Side-chain substitutions in a minibinder for an ArsR-family regulator

The starting design was a 69-residue minibinder with three helices, set against an ArsR-family transcriptional regulator from Actinomycetes. All structures and outcomes described here were computed rather than measured.

Target sequence: MPLNHVQRPLYEVKANLFKGLAHPYRIRILELLAGAAEVSVTDLQAETGLEASHLSQHLAVLRRHRLVESERRASHVFYRLADRRTAELLSVARSLLLSMLEGDGGRLAQAQTLPQIPDGPATVDTAATTSEPAS

Starting binder sequence: ELSKEERKEMLKEIDEFYAEFPAEMEEVVDEIFDEDGFDEDYEEWSDEEIEEFEKLLYERMKRRLRRRQ

Predicted structure:
């Protein structure tokens, strides 16, 4: 008797999608493709600076995750996003990261305005005023 | 195991093949993923896996080049 309600848990499918994204050069390739209708392999190699073995590996991972498609035209190969919603996903991720960095920048700016290292003021309250930070 | 110089020369030949035959390179890479157990779902390949991939790619591209003769 089959389990007829076979439902692929969407969180599993979603996690697999993110495995395809989870490399800096794959993100860079996708961003290049998001900014153009298509990009040749030659241009992808020039823009990423990757050796052929590495670029071809990452492109294969992207193809097998269905994030990109290739098309042969004579002696050239062109790549495009398989779905434009990948560009929207990257845009949302960028917005999230910018928000995080603004928070970090705010904490950095706050740290820069703090008094000098606290052990100076904190050691002043020790009983003996002769205790400079002798320690 | 290849010496540093042997590996550098192999990678240069791979670069030259890709520049001339990009569609064939993609076919070779797909064959490696399909036949040699490389997992597109791993987050990161080890150095050993990267070197094995390079060697497999080199061997298969050389086979393709011989057929063109």
């Amino acid at each position: 008797m089959p389990l007829n309600h076979v439902q692929r848990p969407l969180y599993e499918v979603k996690a697999n999608l993110f495995k395809g994204l989870a490399h800096p050069y794959r993100i860079r390739i996708l961003e290049l493709l998001a900014g153009a209708a298509e990009v040749s392999v030659t241009d992808l190699q020039a823009e990423t600076g990757l050796e052929a073995s590495h670029l071809s590996q990452h492109l294969a991972v992207l193809r097998r995750h269905r994030l990109v498609e290739s098309e042969r035209r004579a002696s050239h190969v062109f790549y495009r996003l398989a779905d434009r919603r990948t560009a929207e996903l990257l845009s949302v991720a960028r917005s999230l990261l910018l928000s995080m960095l603004e928070g970090d920048g705010g904490r950095l700016a706050q740290a820069q305005t703090l008094p000098q290292i606290p052990d100076g003021p904190a050691t002043v309250d020790t009983a003996a005023t002769t205790s400079e930070p002798a320690s | 195991e290849l010496s540093k110089e042997e590996r550098k020369e192999m990678l240069k030949e791979i670069d030259e093949f890709y520049a001339e035959f990009p569609a064939e390179m993609e076919e070779v890479v797909d064959e490696i993923f399909d036949e040699d157990g490389f997992d597109e779902d791993y987050e990161e390949w080890s150095d050993e896996e990267i070197e094995e991939f390079e060697k497999l790619l080199y061997e298969r591209m050389k086979r393709r080049l011989r057929r063109r003769q």

In helix 1 of the binder, Y18 lay against target V41, A52, L55 and S56. Helix 2 placed P22 on the target strand carrying V77, set F33 against target A60, V61 and R64, and presented the acidic E26, D30 and D34 to target R63 and R64. The following loop reached target K19 and H65 through D41, while in helix 3, F53 and L57 rested on target Q57 and S53, respectively.

Each step was made from, and compared with, the best design so far, called the baseline. Residues belong to the binder unless marked as the target's.

Step 1. Predicted binding by the L11→R, D15→N, M25→L variant surpassed that of the starting design. In helix 1, N15 kept the hydrogen bond to the backbone of target A52 and added one to target E51, which R11 also grazed. An amide and a positive charge plausibly suited this acidic neighbor better than aspartate and leucine, although no substitution was tested alone. L25, like the methionine before it, made only light contact. This variant became the baseline.

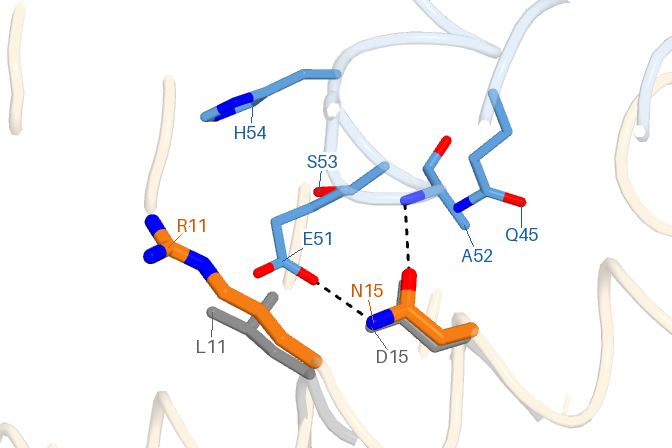
D15→N and L11→R near target E51 and A52, with old side chains in gray, new ones in orange and target residues in blue. These views use one predicted model apiece and draw its polar contacts as dashes; the text follows the consensus of the predictions, so the two can differ.

Step 2. The likely effect of I14→L, E26→F, F33→Y and Y42→F was that binding became neither stronger nor weaker. F26 exchanged the glutamate's polar bonds to target R63 and Y79 for packing against target V41, L55, S56 and L59. Y33 hydrogen-bonded to target Q57, F42 met target H54, Q57 and H58, and L14 stood clear. The binder shifted and N15 lost its hydrogen bonds, so gains and losses may have cancelled. The baseline was retained.

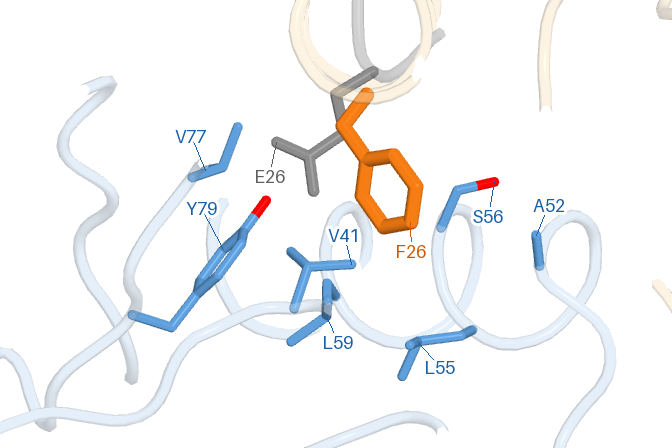
E26→F with target V41, L55, S56, L59 and Y79.

Step 3. The I14→W, N15→A, E26→W, W45→Q variant was predicted to lose much of its affinity. No reliable bound arrangement emerged, so only the old contacts offered clues. Alanine could not supply the side-chain hydrogen bonding of N15, nor tryptophan the salt bridge from E26 to target R63.

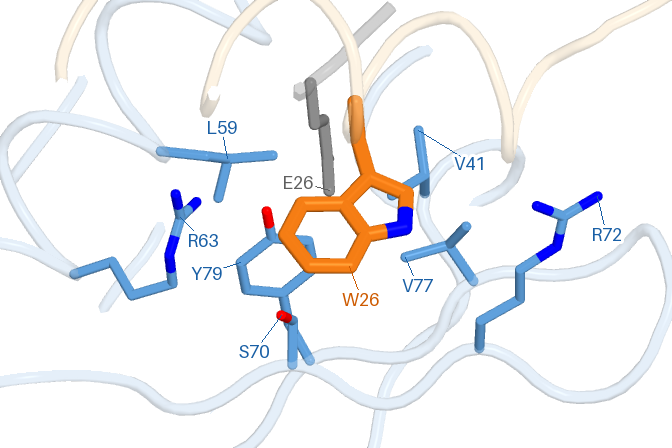
E26→W beside target R63, V77 and Y79.

Step 4. With P22→T, F33→D and F53→Y, modelled binding fell far behind the baseline. D33 formed a salt bridge with target R64 but gave up the ring's packing against target Q57, A60 and V61, suggesting that charge pairing was a poor replacement for nonpolar cover. T22 gained a backbone hydrogen bond with target S75, while Y53 lost touch with target Q57.

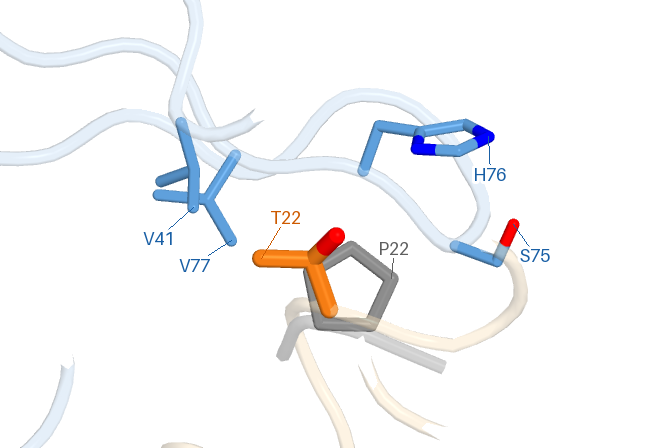
P22→T with target V41, S75, H76 and V77.

Step 5. The expected effect of I14→W, Y18→I, E26→M and E40→M was much weaker binding. The variant could not be placed on the target with confidence. It lacked the aromatic ring at position 18 and the charges that had paired E26 with target R63 and E40 with target R64, any of which might have mattered.

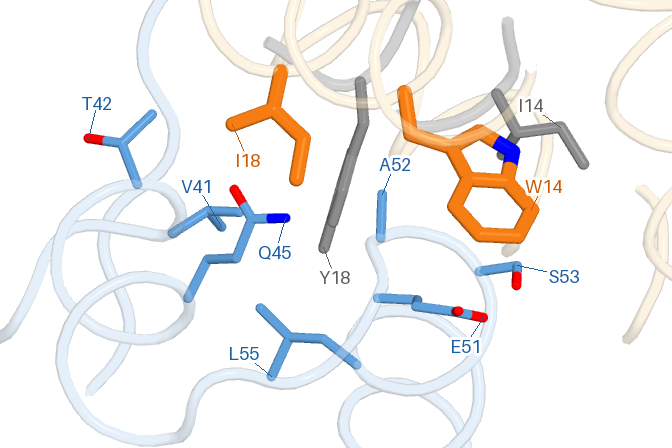
Y18→I and I14→W near target V41, A52, S53 and L55.

Step 6. The E26→I, D30→P, F33→R variant suffered a large loss of predicted affinity, and its position was uncertain. Acids facing target R63 and R64 had been removed and a positive charge added nearby, which probably repelled them. Proline, lacking a backbone amide hydrogen, may also have disturbed the middle of helix 2.

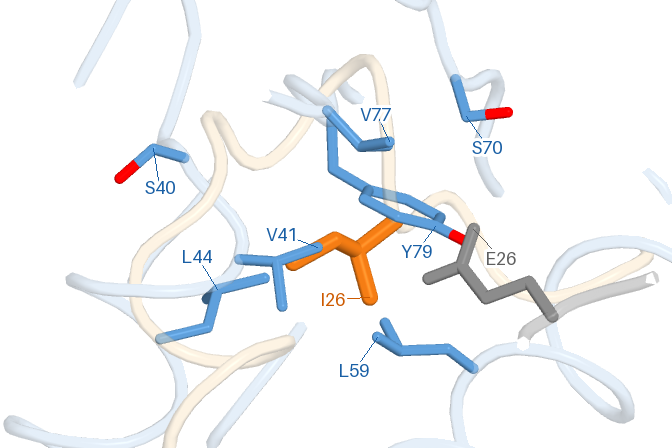
E26→I, laid onto the earlier design's pose, near target V41, L59 and Y79.

Step 7. Computed binding by the Y18→T, D41→N, F53→S variant trailed the baseline by a wide margin. Of the patch that tyrosine had covered, T18 reached only target A52, and N41 let go of target K19 and H65. S53 hydrogen-bonded to target Q57, apparently too little to repay the loss of aromatic packing and loop contacts.

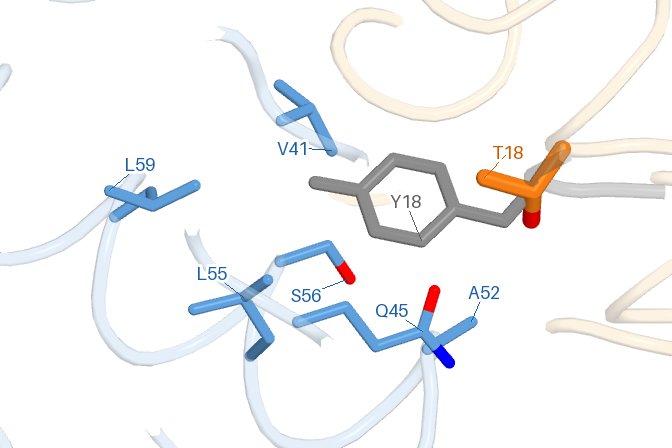
Y18→T with target V41, A52, L55 and S56.

Step 8. Together, I14→F, Y18→A and W45→G were expected to weaken binding greatly. F14 settled against target A52 and S53, but A18 only brushed target A52, and G45 lost the tryptophan's contact with target Q57. Extra bulk one helical turn away seemed unable to make up for the large side chains removed.

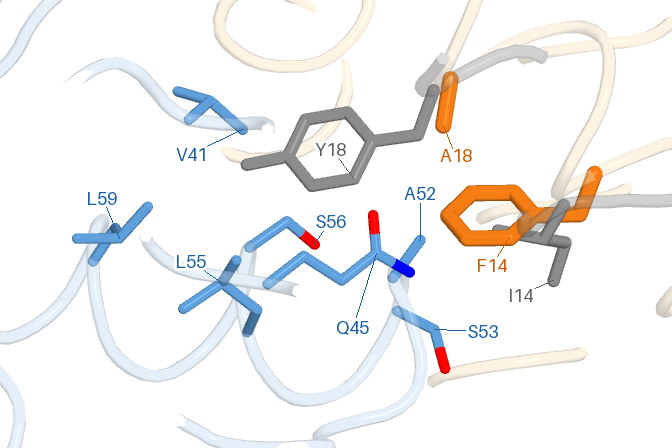
Y18→A and I14→F beside target V41, A52, S53 and L55.

Step 9. The Y18→F, E40→D, D41→S, L57→E variant lost a great deal of computed affinity and gave no dependable complex. Although position 18 lost only a hydroxyl, that group could not be singled out: the loop acids had also changed, and a charge had replaced the leucine resting on target S53.

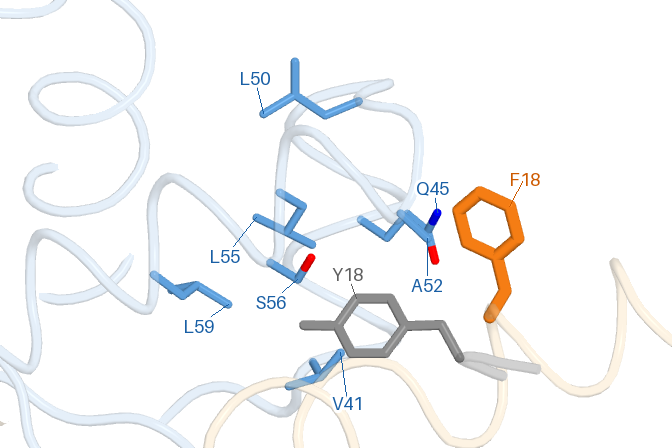
Y18→F, superimposed on the earlier design's pose, with target V41, A52, L55 and S56.

Step 10. Predicted binding with P22→A, F33→Y, D41→N and E43→D lay far below the baseline. No trustworthy structure was available to explain why such modest substitutions cost so much. The packing of P22 against target S75, H76 and V77 may have suffered, as may the hydrogen bond from D41 to target H65.

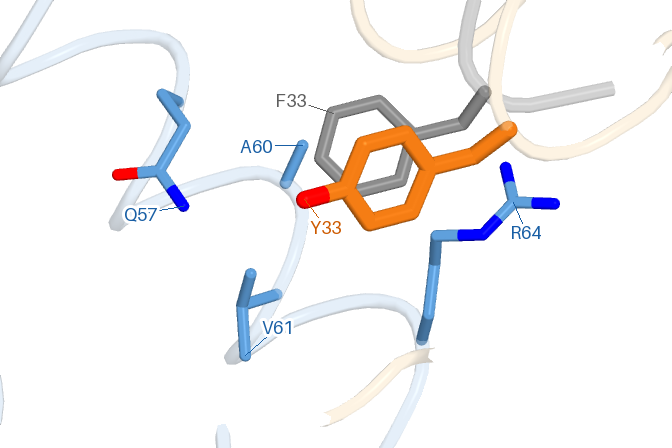
F33→Y, laid onto the earlier design's pose, with target Q57, A60, V61 and R64.

Step 11. The modelled effect of P22→K, D34→A, D41→G and I50→W was far weaker binding, with no well-defined placement. The substitutions removed the proline beside the target strand and the acids bonded to target R64 and H65. They also added bulk where I50 had just reached target H54. The share of each was unknown.

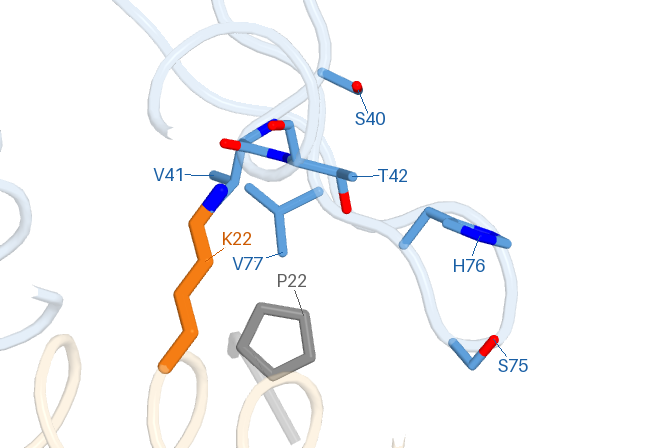
P22→K, superimposed on the earlier design's pose, near target S75, H76 and V77.

Step 12. The N15→K, D30→Y, F53→Q variant was predicted to lose affinity sharply, and its binding geometry was unresolved. Possible causes were the loss of salt bridges from D30 to target R63 and R64, of the amide bonded to target E51 and A52, and of the ring covering target S53 and Q57.

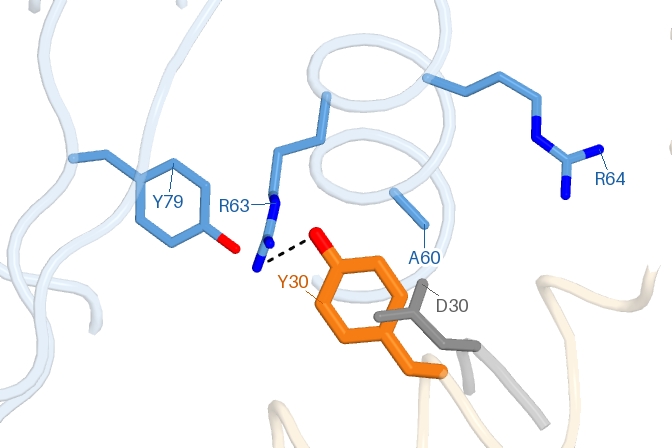
D30→Y beside target A60, R63, R64 and Y79.

Step 13. Binding by the P22→Q, E26→T, D34→E variant was computed to fall well short of the baseline. No convincing complex was obtained. All these substitutions lay in helix 2, and since E34 preserved the charge facing target R64, losing the proline or the acid at position 26 seemed the likelier cause.

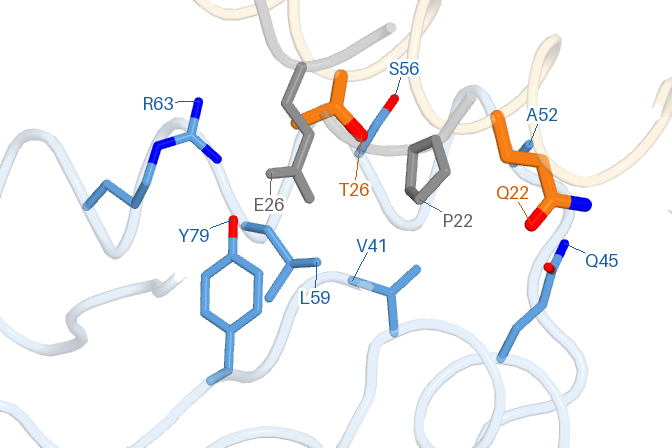
P22→Q and E26→T, laid onto the earlier design's pose, with target V41, R63 and Y79.

Step 14. The predicted effect of I14→L, E20→K, E44→N and E59→K was stronger binding. Their own contacts explained little: L14 skimmed target A52 and S53, K20 and N44 lightly met target S75 and A22, respectively, and K59 made no lasting contact. Elsewhere, N15 gained a hydrogen bond to target Q45 and Y42 came against target V61 and R64, while D30 and E40 lost salt bridges to that arginine. The benefit may therefore have come indirectly, through a resettled loop. This variant became the baseline.

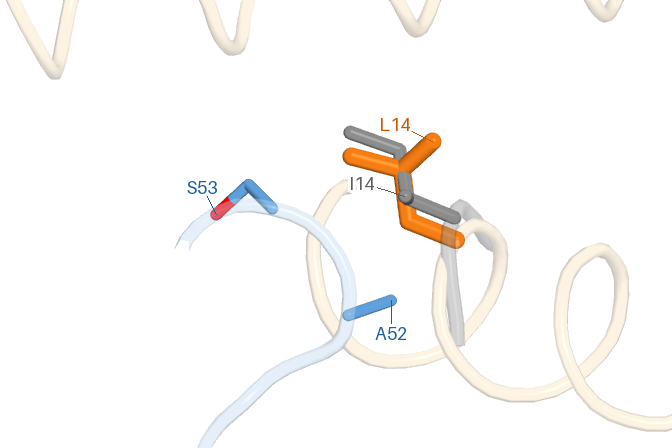
I14→L next to target A52 and S53.

Step 15. The F33→Y, E40→S, K55→I variant gave up much of its predicted affinity. Y33 hydrogen-bonded to target Q57 but left target V61, which S40 now touched, and I55 remained off the interface. Y42 lost its packing against target V61 and R64, and E43 its contact with target K19, pointing to a disturbed loop.

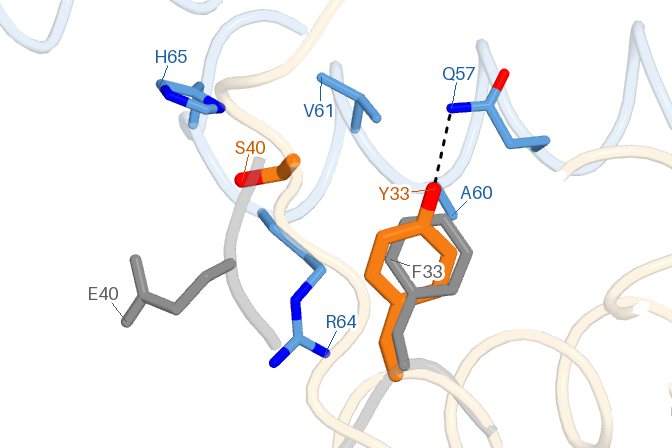
F33→Y and E40→S near target Q57, V61 and R64, with the old binder laid onto the new pose.

Step 16. With L14→N, K20→L, E24→D and E43→P, modelled binding lagged far behind the baseline. In the loop, E43 had lain against target K19, V61 and H65, hydrogen-bonding to that histidine and making a backbone hydrogen bond with target R26. Proline made only glancing contacts and was a plausible cause. However, the other substituted positions also lost their light contacts, and Y18 slipped off target V41 and A52.

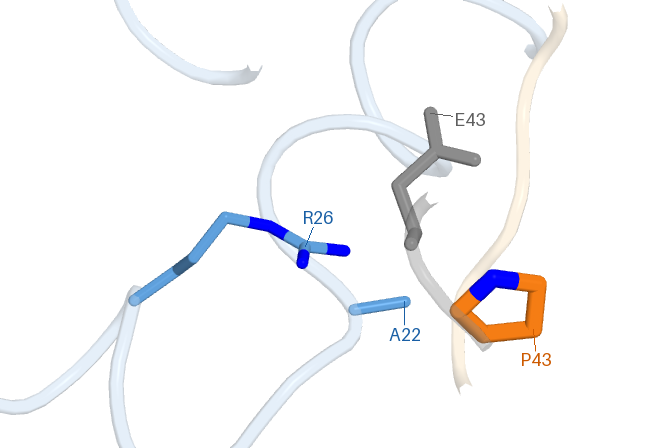
E43→P near target A22 and R26, with the old binder laid onto the new pose.

Step 17. The substitutions F17→I, Y42→F and R63→K, all in the binder, were expected to weaken binding. Positions 17 and 63 had no persistent target contact before or after. Without the hydroxyl, F42 moved from target V61 and R64 to pack against target Q57 and H58, and E43 lost its hold on target K19 and R26. The tyrosine may thus have helped seat the loop. A new salt bridge from R11 to target E51 apparently did not compensate.

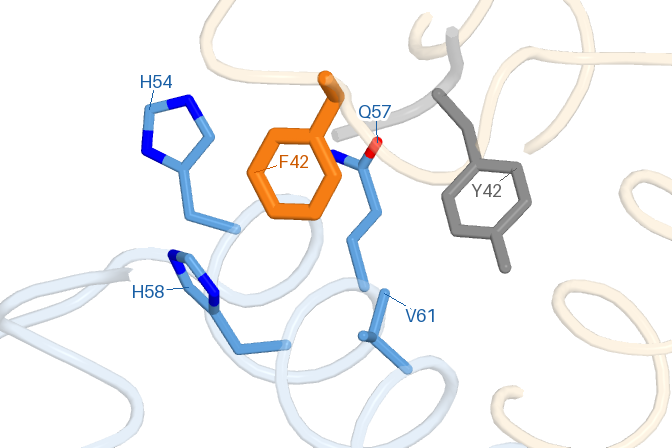
Y42→F near target Q57, H58 and V61, with the old binder superimposed on the new pose.

Step 18. The Y18→W, F33→V, E43→K, F53→T variant showed a steep drop in computed affinity. W18 kept the tyrosine's partners and added target Q45 and L59, but the smaller V33 and T53 covered less than the rings they replaced. K43 lost the glutamate's contacts, perhaps repelled by target K19 and R26. Any benefit from tryptophan could have been masked.

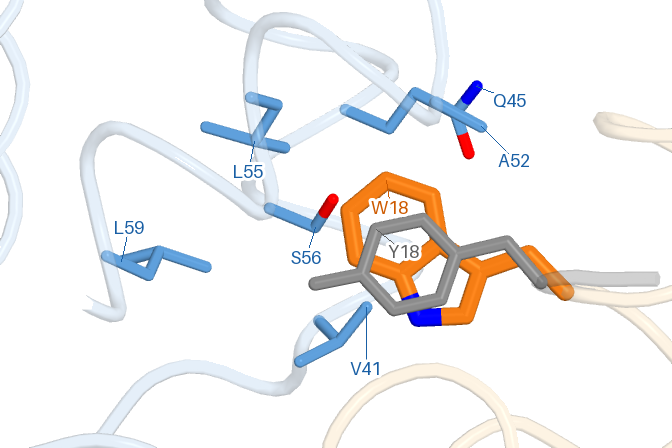
Y18→W with target V41, Q45, A52, L55, S56 and L59.

The best design was that of step 14, which combined L11→R, D15→N and M25→L with I14→L, E20→K, E44→N and E59→K. It was predicted to bind far better than the starting design, and its interface was modelled with confidence.

Final binder sequence: ELSKEERKEMRKELNEFYAKFPAELEEVVDEIFDEDGFDEDYENWSDEEIEEFEKLLYKRMKRRLRRRQ

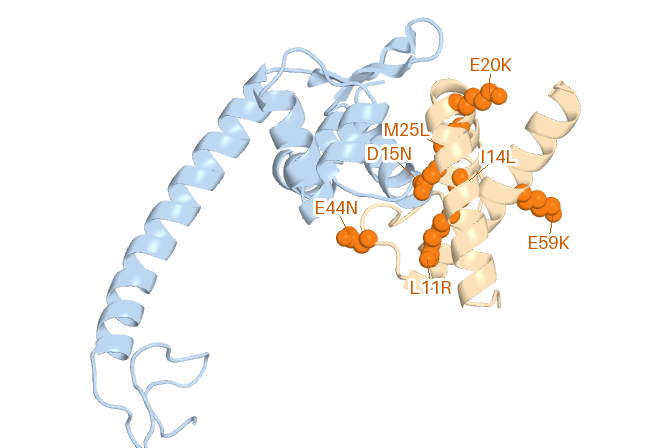
The final complex, with the target in pale blue, the binder in pale orange and side chains that differ from the start as orange spheres.

Because substitutions always came in groups, preferences at single positions remained inferences. The predictions favored aromatic cover of the target's helical face: Y18 on target V41, A52, L55 and S56, F33 on target Q57, A60, V61 and R64, and F53 on target S53 and Q57. They also favored proline at position 22 against target S75 to V77, and acids at 26, 30 and 34 facing target R63 and R64, although a variant with F26 held level in a shifted pose. Around this core, the preferred design used an amide at 15 to bond with target Q45, E51 and A52, and a loop with tyrosine at 42 and glutamate at 43 to reach target V61, R64, H65 and K19.

The predictions disfavored variants that shrank the aromatic residues, replaced P22 or D41, put proline at 30 or 43, or brought positive charge to 33 or 43, beside the target's basic residues. Predicted gains came when the core was preserved and the substitutions lay at or beyond the edge of the interface.